Reading a minibinder's interface with a DUF4197 protein

The target was a DUF4197 domain-containing protein from Bacteroidota. Its binding site was mostly helical, with a stretch rich in leucine, valine and alanine alongside more polar and charged residues.

Target sequence: MKKILILSALILGLNFVSHAQSLLSKVGTAAAASTGFDAASLASGIIGKLTPALSLTPAQKPTVTTIVKDFLVQKATIMATQKTDPAAYQSKFGKLFSGLKSKLGTALTVAQLAKFTSLKPATPSASNVLSQLFY

Starting minibinder, 64 residues long: SKSDARRAYNVFQIAINIILEFLEEVRRRKREGDGRAEEEEREIREYLRELRRDRAKAAALIAA

Predicted structure:
Amino acid sequence: MKKILILSALILGLNFVSHAQSLLSKVGTAAAASTGFDAASLASGIIGKLTPALSLTPAQKPTVTTIVKDFLVQKATIMATQKTDPAAYQSKFGKLFSGLKSKLGTALTVAQLAKFTSLKPATPSASNVLSQLFY
Amino acid sequence: SKSDARRAYNVFQIAINIILEFLEEVRRRKREGDGRAEEEEREIREYLRELRRDRAKAAALIAA
């Protein structure tokens, strides 16, 4: 928990727990709304693919859904950087993705987490919603 | 594309506006003696500088 919060704060230059989550969520929600990036709908579609691929249990699904949705909201805060500075985007995304894997590691078995990593699409694709987690 | 840059500019502007509102709240808490507010203000101002740089990059792409 502590390492995940510190990493999230460092990605955006914020170094506090509850205020960083509230601020990032507010910014991410507004950015998503302005671009039509529906984090809740995307998270639902992603869980539909992850559940069979990882054999998620009913006990795991709510936690994984929350982790994925929160990641997408945070991603919405950096998505515009992809258009203005792709190299900066890749750096910010890399840190965000490390946080995603860390949080998933607390909810998944070692085998499930290894399988998750293998699900990365070879190239970004609009037809594969898992692309949202890896690109 | 200029339309991609315009959309990015608008996103950065929205984010800047939200951050400015939050910064004013943090500055008020700092005046009230909240010991955590000083570090929070520094971090928020760093994020604001980053957003302003990103908005400027988008503006340059629109003007090109």

The binder presented two helices to this site. Helix 1 laid mostly hydrophobic side chains against target residues including L23, V27 and A80, while helix 2 reached from the target's H19 to its D85 and K92. Every structure and effect on binding described here was computed, not measured. Each candidate was made from the best design so far, called the baseline, and compared with it.

1. E40H replaced a helix 2 glutamate that lay against target H19 and hydrogen-bonded to it. The modeled complex suggested much looser binding, so the starting design remained the baseline. The candidate could not be placed reliably on the target, leaving no new contacts to explain the loss.

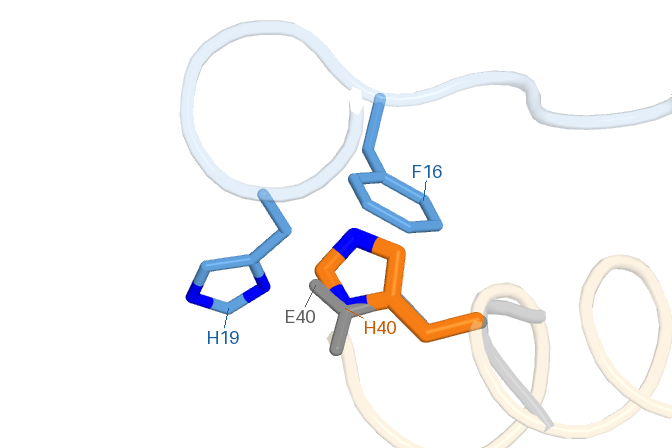
E40H laid onto the baseline pose near target F16 and H19, with the old side chain gray, the new one orange and target residues blue. Only one of the repeated predictions is pictured each time, with dashes for its possible hydrogen bonds; a bond that most other predictions lack is treated as absent in the text.

2. A5Y put tyrosine on helix 1, where alanine had no consistent contact with the target. This binder was a stronger predicted hit and became the baseline. Y5 grazed target K83 and T84; elsewhere, binder K57 settled against target D85 and binder E43 lost a hydrogen bond to target N15. The larger side chain may have extended the interface's edge.

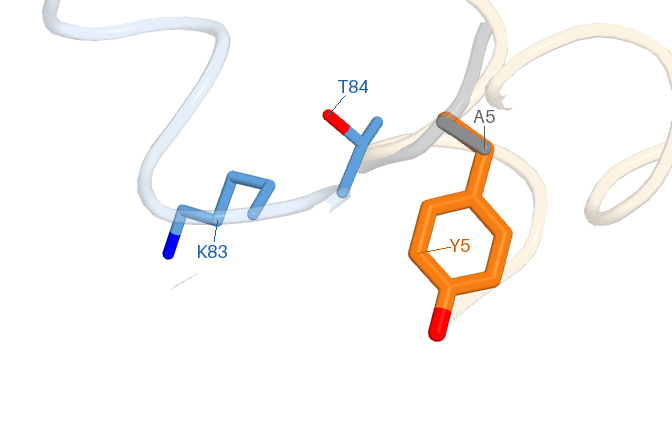
A5Y beside target K83 and T84.

3. Y47W enlarged a helix 2 tyrosine that lightly brushed target V27 and T77. The interface was predicted to be far less stable, and tyrosine stayed. No dependable bound arrangement emerged, so poor accommodation of the bulkier ring was only a guess.

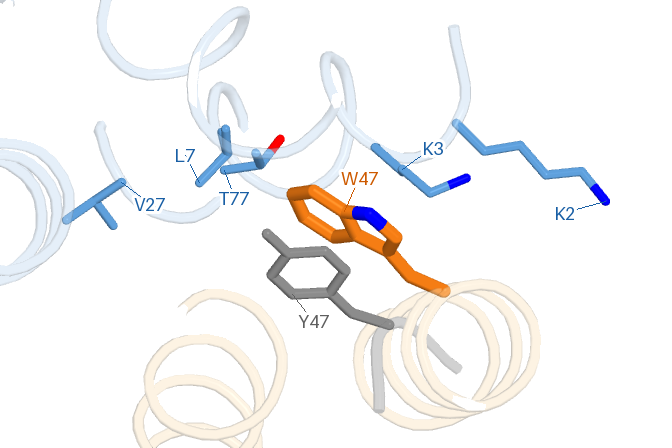
Y47W with target K2, K3, L7, V27 and T77.

4. E40K reversed the charge of the binder's E40, which in this baseline rested on target F16. Modeling pointed to much weaker binding, and the substitution was dropped. As with histidine, the binder's placement was too uncertain to reveal a cause.

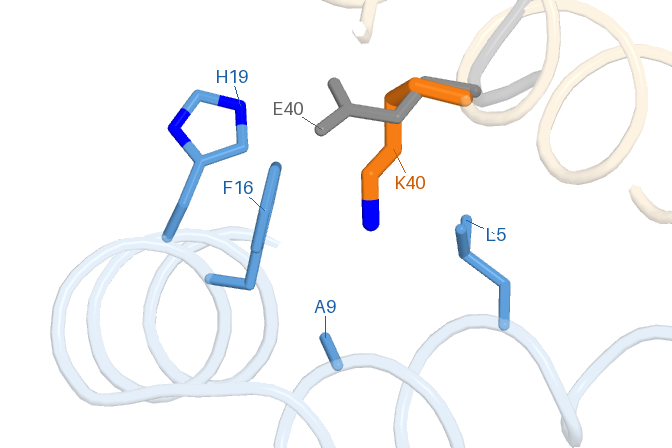
E40K laid onto the baseline pose near target L5, A9, F16 and H19.

5. F22E exchanged a helix 1 phenylalanine, packed against target L23, for glutamate. The result was a stronger predicted hit, carried forward as A5Y+F22E. E22 kept the contact with L23 and hydrogen-bonded to target H19. Either the new bond or the removal of a bulky ring could have helped.

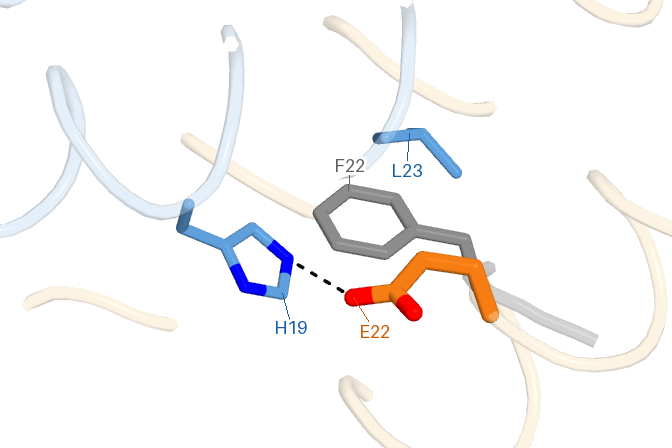
F22E beside target H19 and L23.

6. R36E reversed a charge on helix 2, where arginine had no regular partner on the target. The modeled interface was about as stable as before, so the baseline stood. E36 just reached target K3, probably too loosely for the opposite charges to matter.

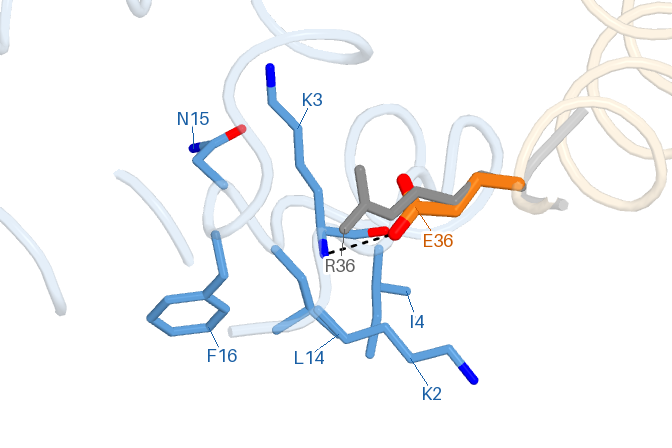
R36E with target residues including K2, K3, N15 and F16.

7. E22A trimmed the binder glutamate that hydrogen-bonded to target H19 and leaned on L23. The model suggested essentially unchanged binding, and E22 was retained. Alanine still met L23 but could not make the bond, which implied that F22E had helped mainly by removing phenylalanine.

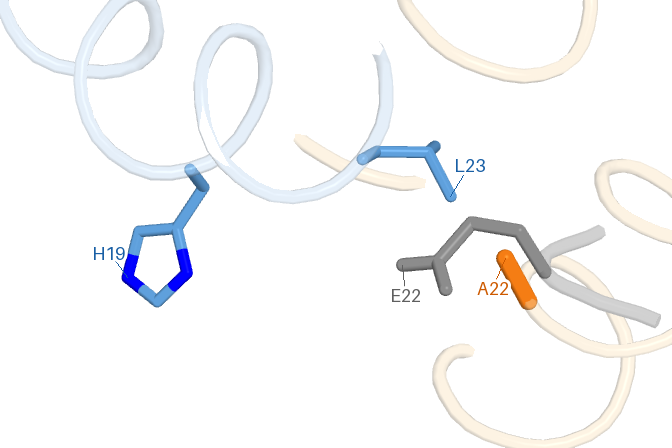
E22A beside target H19 and L23.

8. I18W replaced a helix 1 isoleucine nestled against target K26 and V27. This candidate was a far weaker predicted hit and was set aside. Tryptophan touched K26 but lost V27, suggesting that its broad ring could not reproduce the fit between two branched hydrophobic side chains.

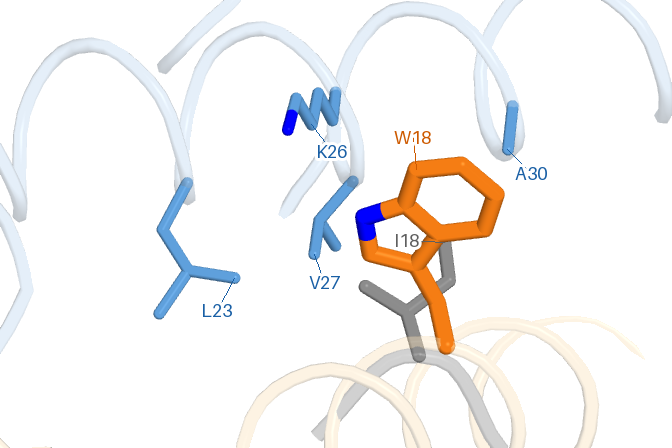
I18W with target L23, K26, V27 and A30.

9. I19V shortened the neighboring binder isoleucine, which sat against target L23. The computed interface was plausibly more stable, and A5Y+I19V+F22E became the baseline. The binder shifted, with V19 only skimming target L23 and V27. Those light contacts hardly explained the gain, but the smaller side chain may have let the helices seat better.

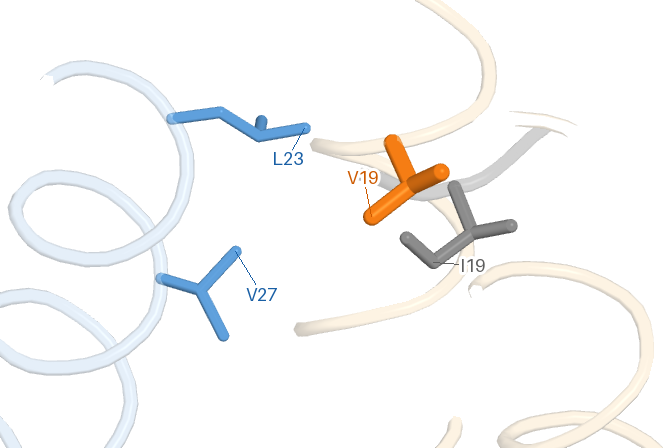
I19V beside target L23 and V27.

10. Y47F removed the hydroxyl from binder Y47, which now packed against target L23 and L24. The modeled complex indicated looser binding, so tyrosine was kept. Phenylalanine preserved those contacts and added target V27. The hydroxyl therefore seemed useful, although the contacts did not show why.

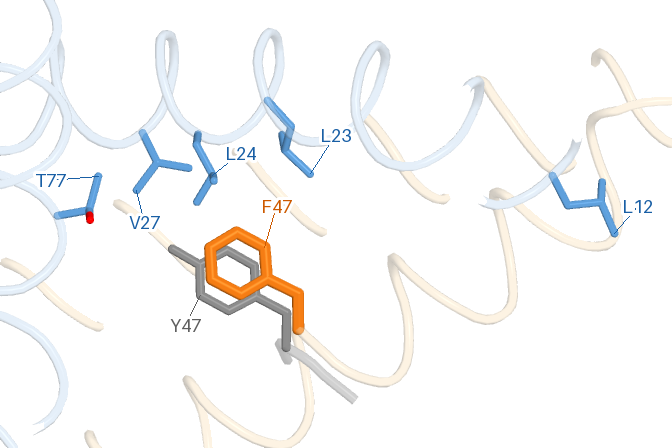
Y47F with target L12, L23, L24, V27 and T77.

11. I18Y placed tyrosine where the binder's isoleucine met target K26 and V27. It was predicted to be a weaker hit than the baseline and went no further. Y18 lay against target K26 and A30. Like tryptophan, it gave up V27, reinforcing the idea that this patch suited a compact aliphatic side chain.

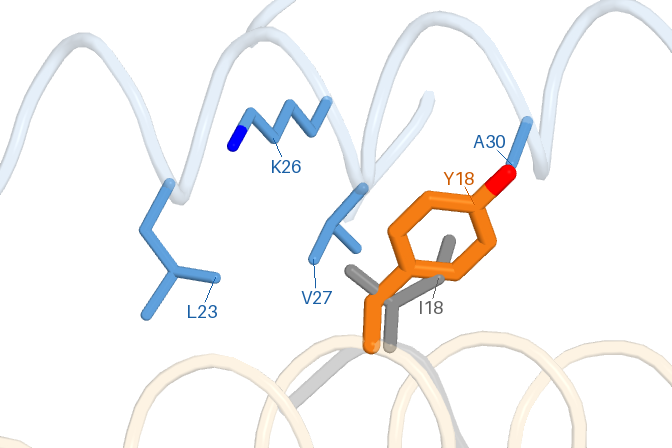
I18Y with target L23, K26, V27 and A30.

12. K57Q neutralized a helix 2 lysine that lay along target D85 and formed a salt bridge with it. Predicted interface stability was about the same, and lysine stayed. Glutamine hydrogen-bonded to the backbone of target T84, perhaps compensating for the lost charge pair.

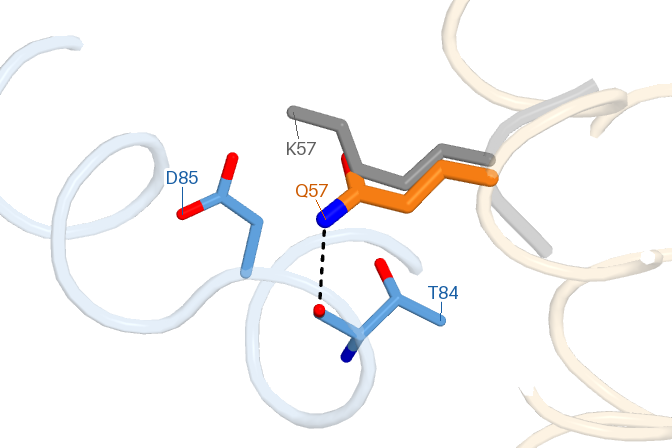
K57Q beside target T84 and D85.

13. E40R introduced arginine at binder E40, by now resting against target H19. Modeling suggested little change in binding, and the baseline held. R40 hydrogen-bonded to the backbone of H19, and binder R29 also gained a hydrogen bond to that histidine. This argued against a simple ban on positive charge, though lysine had been tried on a different baseline.

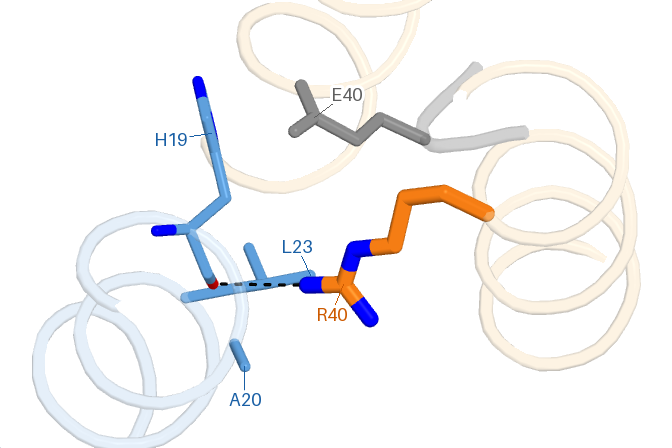
E40R with target H19, A20 and L23.

14. V26A shrank a helix 1 valine in glancing contact with target H19. The candidate was a comparable hit in the predictions and was not adopted. Alanine made no lasting contact, so the valine's touch had probably contributed little.

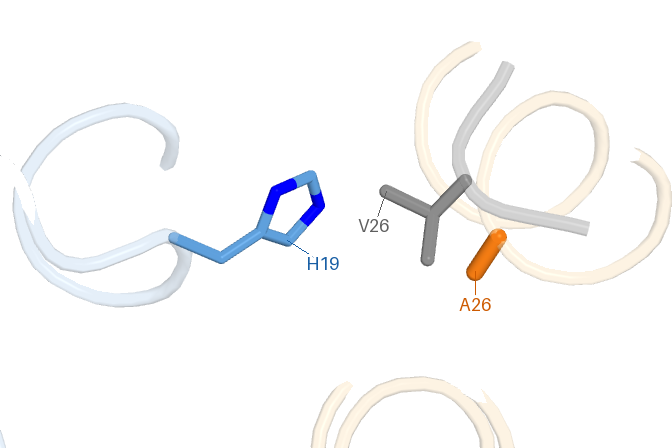
V26A near target H19.

15. Y47M swapped the binder ring lying on target L23 and L24 for a flexible chain. The modeled interface was less stable, leaving the baseline unchanged. Methionine held on to L23 but lost L24. Together with Y47F, this suggested that hydrophobicity alone could not replace tyrosine.

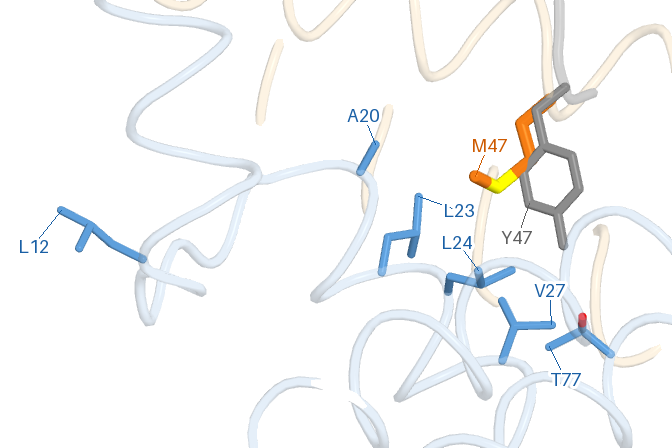
Y47M with target residues including L23, L24 and V27.

16. K57Y put an aromatic residue in place of the binder lysine paired with target D85. Predicted binding hardly moved, and lysine again remained. Y57 packed against target T84, as did binder Y5, so added packing may have offset the missing salt bridge.

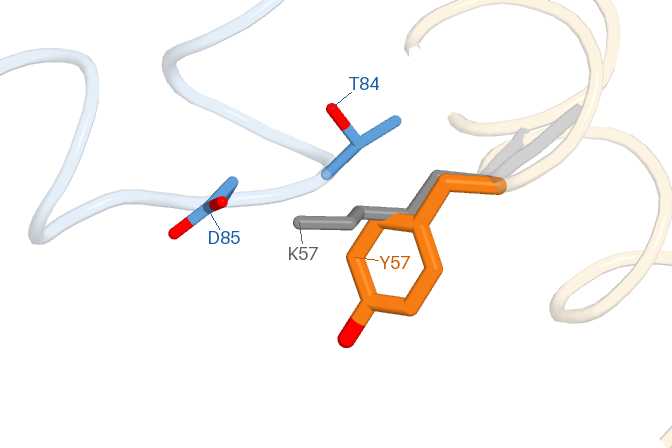
K57Y beside target T84 and D85.

17. R36N gave the binder a short, neutral side chain where arginine still lacked a persistent target contact. It was a comparable predicted hit, and the baseline was kept. Asparagine found no partner either, consistent with a position outside the working interface.

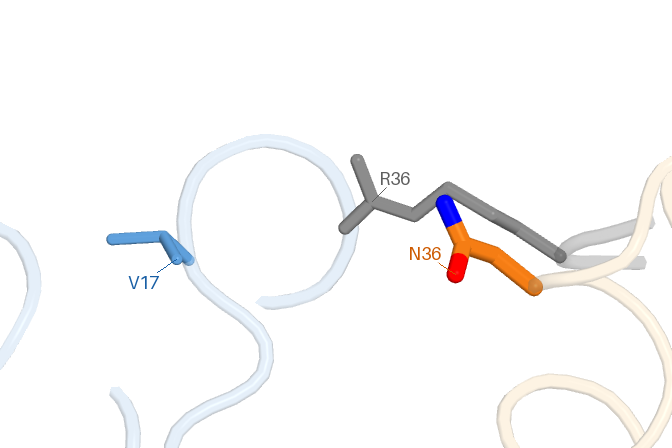
R36N with target V17.

18. A8L enlarged a helix 1 alanine that sat against target A80. The interface was computed to be much less stable, and alanine stayed. Leucine reached target A80 and K83, and binder D54 gained a hydrogen bond to target T81. However, binder D4 lost its packing against K83, and binder V11 came away from target A31 and A80. The extra bulk probably wedged apart closely fitted surfaces.

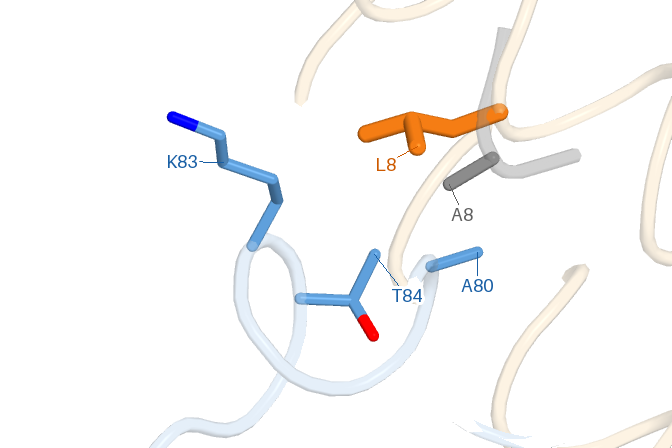
A8L with target A80, K83 and T84.

19. D4E lengthened a helix 1 aspartate that touched target K83. The modeled complex suggested similar binding, so aspartate was retained. Glutamate kept the contact and added a salt bridge to K83, perhaps worth little because water competes for exposed charges.

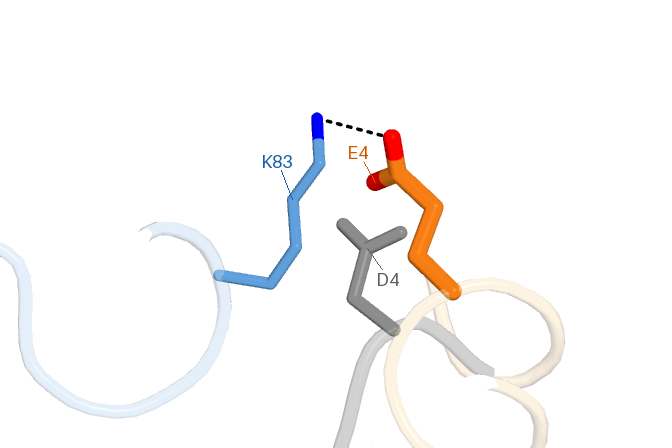
D4E beside target K83.

The best design overall was A5Y+I19V+F22E. It had a confidently modeled interface and was predicted to bind far better than the starting design.

Final sequence: SKSDYRRAYNVFQIAINIVLEELEEVRRRKREGDGRAEEEEREIREYLRELRRDRAKAAALIAA

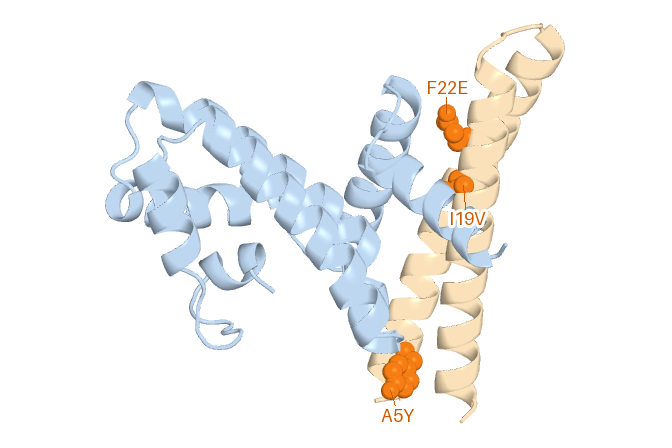
The final complex, with the target pale blue, the binder pale orange and the side chains changed by A5Y+I19V+F22E shown as orange spheres.

Against this target, the predictions favored compact side chains along much of helix 1: binder A8 against target A80, and binder I18 against target K26 and V27. Valine was preferred to isoleucine at binder position 19, and glutamate or alanine to phenylalanine at 22, while position 5 benefited from a tyrosine near target K83 and T84. Binder V11 and F12 also covered target A80, but were never varied.

On helix 2, the predictions favored tyrosine at 47, against target L23 and L24. Glutamate at 40 suited the region around target H19, with arginine comparable on the final baseline. Binder E50 and D54 formed salt bridges with target K92, and binder L61 met target T84, though their importance went untested. Binder positions 4, 26, 36 and 57 tolerated the substitutions tried. The choices to avoid in the binder, according to the models, were leucine at 8, aromatic rings at 18, histidine or lysine at 40, and tryptophan, phenylalanine or methionine at 47.